Researcher: The target is large ribosomal subunit protein uL22 from Thiobacillus denitrificans: MEVSAILRGTRLSAQKGRLVADQIRGLRVEKALNILAFSPKKGAGIIKKVLESAIANAEHNEGADIDALKVKTIYVDQGSVLKRFTARAKGRGNRISKPTCHITVTVGD

The starting binder is a nanobody: QLQLVESGGGLVQAGGSMRLSCAASRNVGNMTNGWHRQAPGKQRELVAKILFRFPRYADSVKGRFTISRDNTKNTVYLQMNSLKVEDTAVYYCAARDGETDERYWGQGTQVTVSS

What is the site like?

Modeller: It is mostly helical, with nonpolar Leu33, Ile35, Ala37, Phe38, Ile55 and Ile66 alongside polar Glu30, Lys31, Asn34, Lys48 and Glu52. Target loops add Arg28 and Asp65, the latter near Asp67. Numbering is sequential along each chain, without an antibody scheme. All structures and effects come from comparing computed models, not from measurement.

Researcher: What does L51I do in the binder's CDR2?

Modeller: It gives a predicted gain, and this candidate becomes the parent, the design that further changes build on. The starting nanobody cannot be placed reliably, whereas Ile51 rests against target Glu30 and Ile66. Branching nearer the backbone may suit that surface.

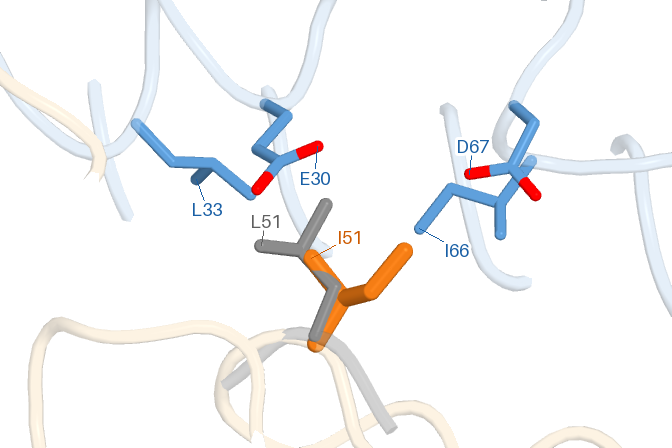
L51I with target Glu30, Leu33, Ile66 and Asp67, showing the old side chain in gray, the new in orange and target residues in blue. The close-ups each come from a single predicted structure, whose polar contacts are dashed; a bond that most other predictions lack is treated as absent in the text.

Researcher: And F52V, next door?

Modeller: That is predicted to weaken binding, so Phe52 stays. Its ring lies against target Leu33, Asn34, Ala37 and Lys48, and with valine no dependable complex emerges. Valine may give up that packing while offering nothing in exchange.

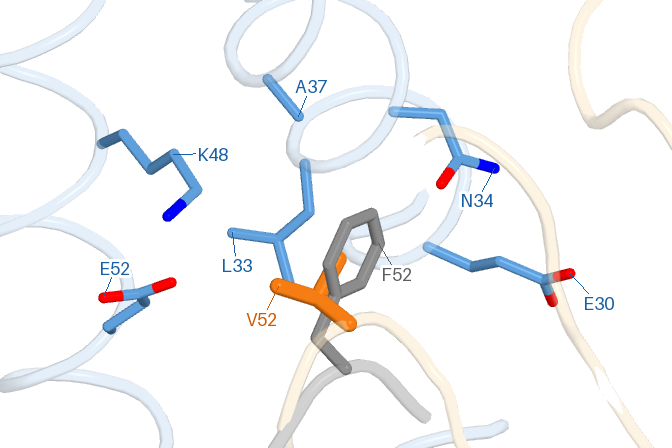
F52V with target Leu33, Asn34, Ala37 and Lys48.

Researcher: What about E99V in CDR3?

Modeller: It is predicted to be neutral and is not kept. Either side chain touches target Phe38, which suggests the charge matters little here.

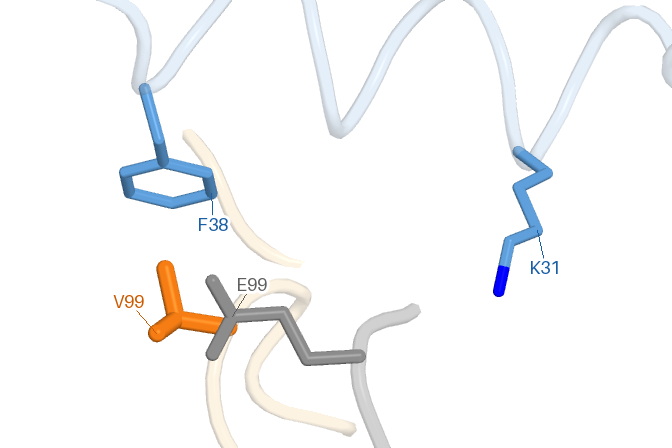
E99V beside target Lys31 and Phe38.

Researcher: How does G98Q fare in the same loop?

Modeller: It is a large predicted loss, and the parent stands. Gly98 only grazes target Lys31 and Asn34, yet glutamine leaves the binder's placement uncertain. There may be too little room for a long side chain.

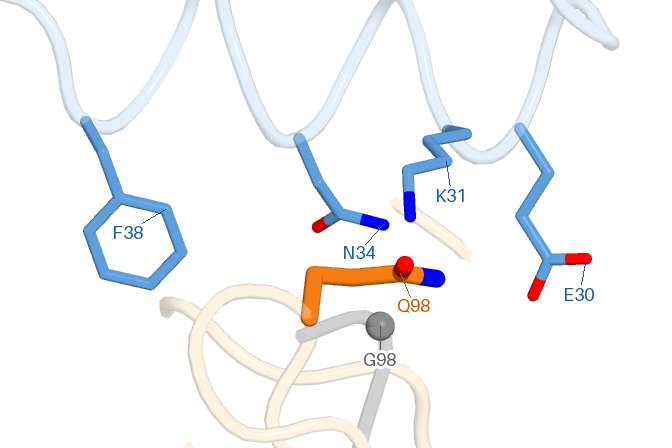
G98Q with target Glu30, Lys31, Asn34 and Phe38.

Researcher: What happens with N30L in CDR1?

Modeller: This change is predicted to be beneficial and is carried forward. Both residues meet target Phe38, but nonpolar leucine is plausibly a better partner for the ring than an amide.

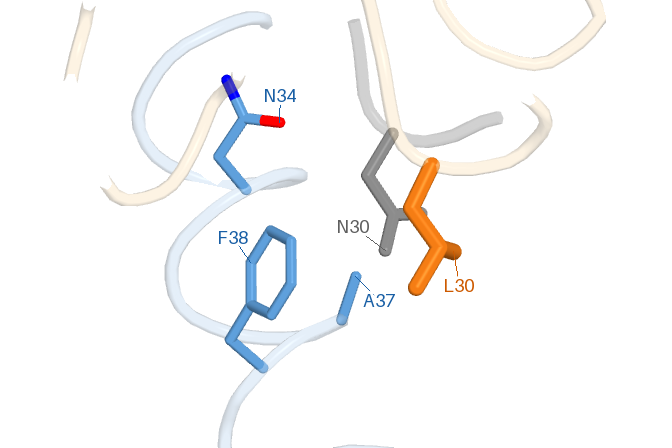
N30L near target Asn34, Ala37 and Phe38.

Researcher: And L30D at that position?

Modeller: Binding is predicted to weaken sharply, so Leu30 remains. Aspartate still reaches target Phe38, and stripping water from a charge beside that ring may be costly in this parent. Binder Arg96 also moves away from the like charge of target Arg28, without rescuing the candidate.

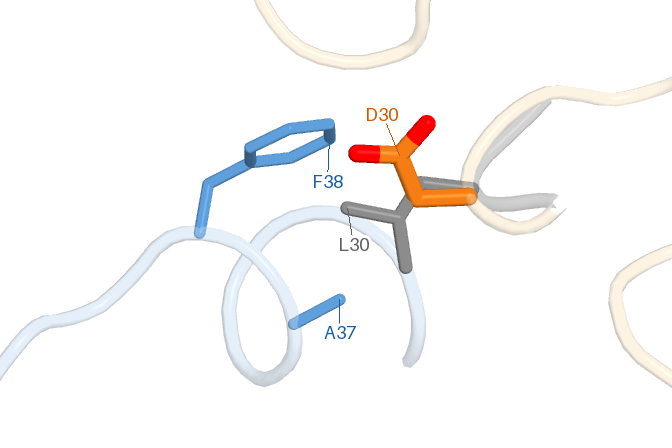
L30D beside target Ala37 and Phe38.

Researcher: What of I51V+R96H, spanning CDR2 and CDR3?

Modeller: The pair is predicted to be neutral, and neither is adopted. Val51 keeps the contacts with target Glu30 and Ile66. His96 gives up arginine's salt bridge to target Glu30 but also avoids the repulsion from Arg28, so those effects may cancel.

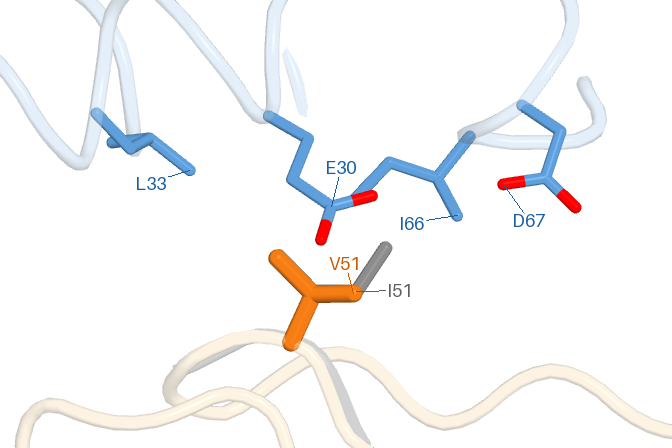
I51V with target Glu30, Leu33, Ile66 and Asp67.

Researcher: What does R56K do in CDR2?

Modeller: It is predicted to strengthen binding and joins the parent. Both residues form salt bridges with target Asp65 and Asp67, while packing shifts from Asp65 and Ile66 to Asp67. Lysine's compact charged group may fit this acidic patch better.

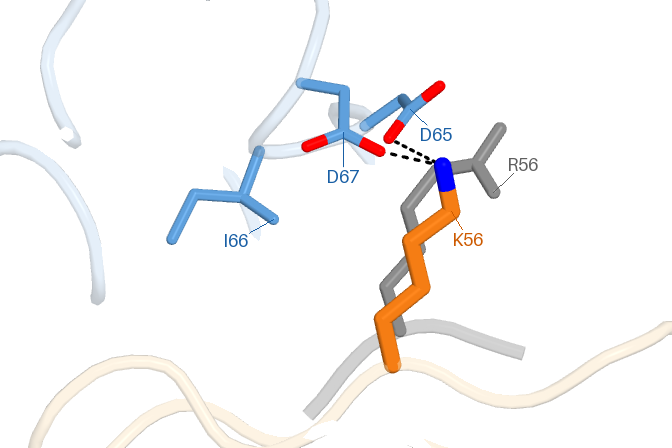
R56K with target Asp65, Ile66 and Asp67.

Researcher: And M31L in CDR1?

Modeller: A predicted loss, so Met31 stays. Neither residue touches the target consistently, and the contacts don't explain the result.

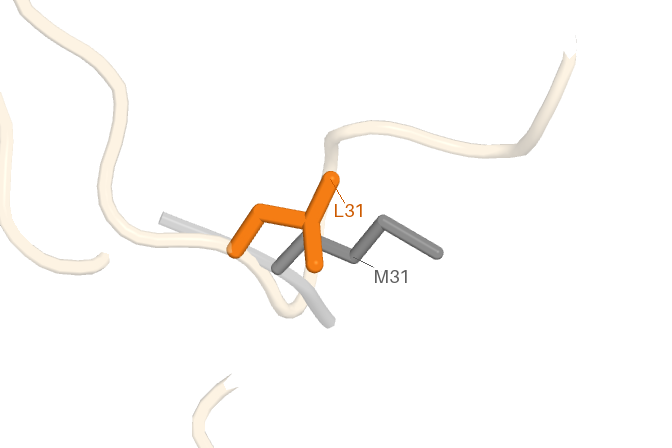
M31L, with no target residue close enough to draw.

Researcher: How about its neighbour, T32Y?

Modeller: That is predicted to be strongly deleterious and is dropped. Thr32 hydrogen-bonds to target Glu30, whereas the tyrosine candidate has no reliable binding arrangement. The bulky ring probably cannot put its hydroxyl in the same place.

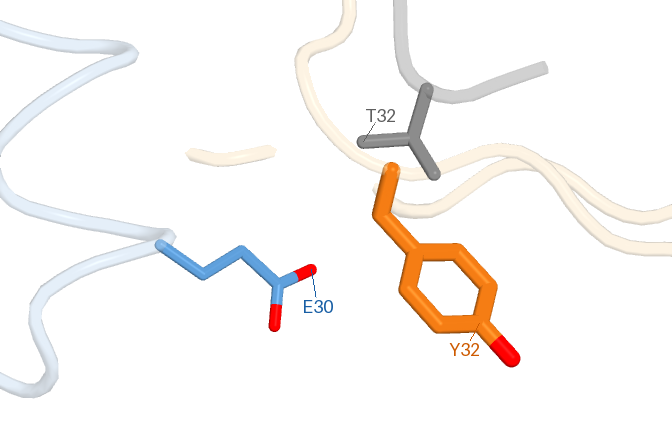
T32Y beside target Glu30.

Researcher: What comes of L30D+F52S?

Modeller: Together they bring a predicted gain, and both are kept. Ser52 still touches target Leu33 and trades the ring's other packing for hydrogen bonds to Lys48 and Glu52. Binder Asp30 meets target Ala37 as well as Phe38. Elsewhere, binder Thr32 gains packing against target Glu30 and a hydrogen bond to Asn34, and binder Arg53 settles against target Glu52. Since L30D alone hurt an earlier parent, serine may allow a fit that tolerates aspartate, but no candidate isolates F52S.

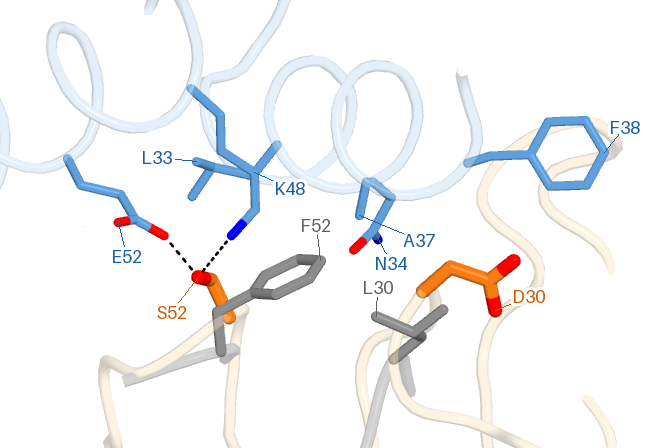
L30D+F52S with target Leu33, Ala37, Phe38, Lys48 and Glu52.

Researcher: And D30W on that parent?

Modeller: Binding is predicted to strengthen, making this the new parent. Trp30 keeps contact with target Ala37 and Phe38 and adds a backbone hydrogen bond to Asn34. Binder Gly98 gains a backbone bond to the same asparagine, and binder Glu99 reaches target Ile35. In exchange, binder Thr32 and Ser52 lose their bonds to target Asn34 and Lys48 respectively, and binder Phe54 leaves target Leu33. The broad indole probably covers the nonpolar patch better.

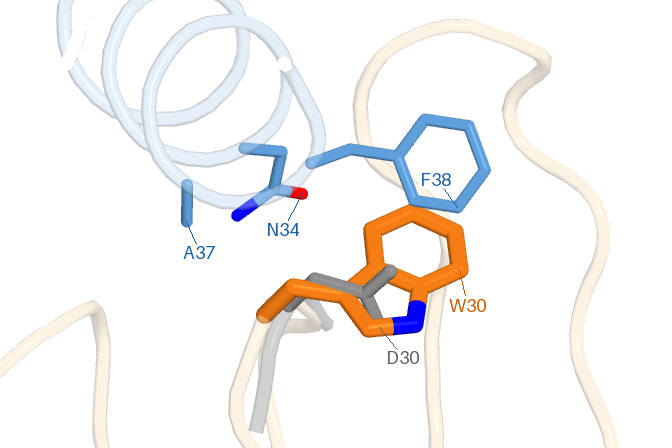
D30W with target Asn34, Ala37 and Phe38.

Researcher: What does W30V do?

Modeller: It is predicted to be deleterious, so Trp30 stays. Valine touches target Ala37 but loses Phe38 and the Asn34 bond. CDR3 loosens too: Gly98 loses its bond to target Asn34, Glu99 its contact with target Ile35, and Asp101 its salt bridge to target Arg28. Valine may be too short to span the patch.

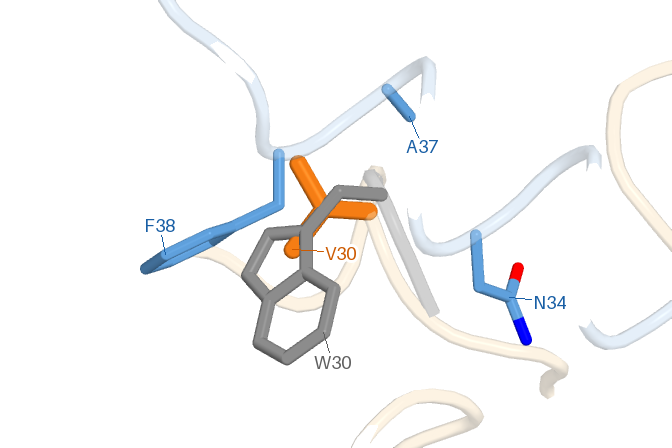
W30V near target Asn34, Ala37 and Phe38.

Researcher: And W30M?

Modeller: Also a predicted loss, leaving the parent unchanged. Methionine keeps only target Ala37, and the same CDR3 contacts disappear, although binder Phe54 regains target Leu33. A long, flexible nonpolar chain apparently cannot replace the flat ring.

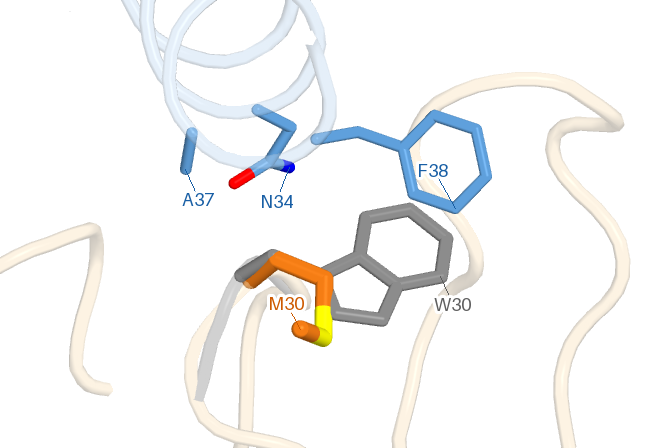
W30M near target Asn34, Ala37 and Phe38.

Researcher: How does F54V+G98Y fare, in CDR2 and CDR3?

Modeller: It is predicted to weaken binding greatly, and neither change is kept. Val54 retains target Glu52, Ile55 and Ala56 but loses Ile66. Tyr98 lies against target Glu30, Lys31 and Asn34, with a new hydrogen bond to Asn34 replacing the backbone one. Binder Trp30 loses its backbone bond, binder Thr32 shifts its packing from target Glu30 to Asp67, and target Asp65 pairs with binder Lys49 instead of Lys56. Tyrosine may push the interface out of place, but either change could be responsible.

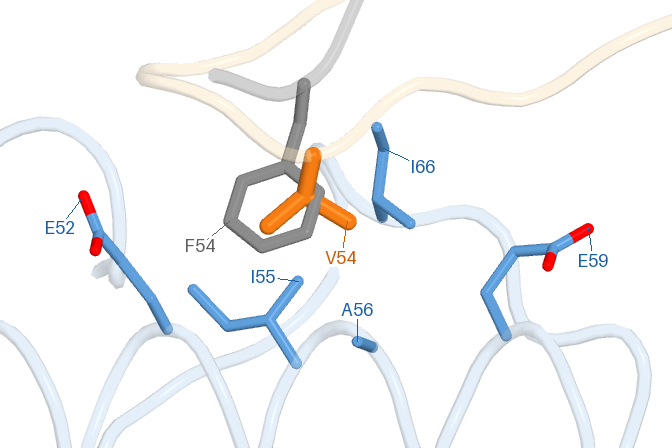
F54V with target Glu52, Ile55, Ala56, Glu59 and Ile66.

Researcher: What about G98A+E99V in CDR3?

Modeller: The pair is predicted to be beneficial and is adopted. Ala98 preserves the backbone bond to target Asn34 and adds packing against Glu30 and Lys31. Val99 touches target Lys31 and Ile35 as glutamate did, while binder Asp101 loses its salt bridge to target Arg28. The earlier neutral E99V hints that alanine's methyl helps by filling a small gap, though that comparison involves a different parent.

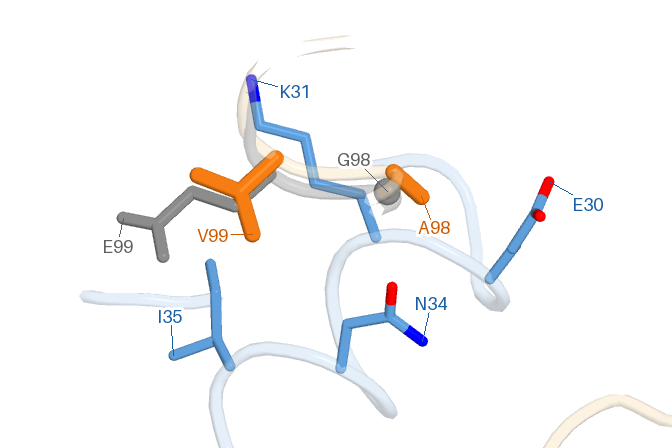
G98A+E99V with target Glu30, Lys31, Asn34 and Ile35.

Researcher: Which design is best overall?

Modeller: The one carrying N30W+L51I+F52S+R56K+G98A+E99V, a large predicted gain over the start, with a confidently modelled interface: QLQLVESGGGLVQAGGSMRLSCAASRNVGWMTNGWHRQAPGKQRELVAKIISRFPKYADSVKGRFTISRDNTKNTVYLQMNSLKVEDTAVYYCAARDAVTDERYWGQGTQVTVSS

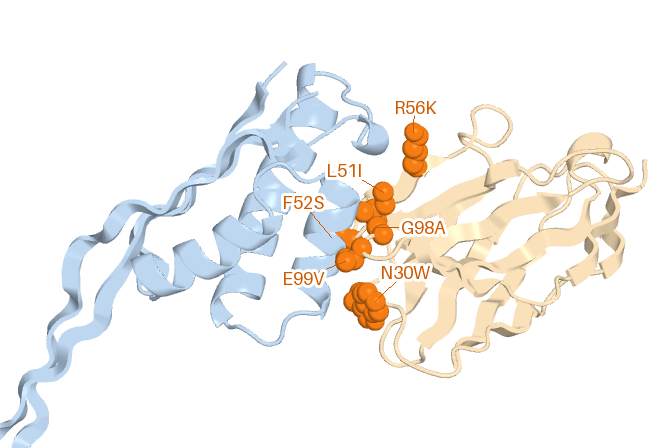
The whole final complex, with the target pale blue, the binder pale orange and side chains that differ from the start as orange spheres.

Researcher: So what does this target want from a binder?

Modeller: In CDR1, the predictions favor a broad aromatic, Trp30, over target Ala37 and Phe38, and a small hydroxyl residue, Thr32, bonded to target Glu30.

In CDR2, they favor nonpolar Ile51 and Phe54 around target Ile66, small polar Ser52 and positive Arg53 at target Glu52, and lysines at the acidic patch, where binder Lys56 bridges to target Asp65 and Asp67 and binder Lys49 to Asp67.

In CDR3, they favor small Ala98, with its backbone bond to target Asn34, alongside Val99 on target Lys31 and Ile35. Binder Arg96 pairs with target Glu30 but sits near Arg28, and appears replaceable.

On the binder, they disfavor bulk at 32 and 98, valine at 52, leucine at 31, and valine or methionine in place of Trp30. These preferences can depend on the rest of the interface, as Asp30 is a predicted loss alone yet part of a predicted gain with Ser52.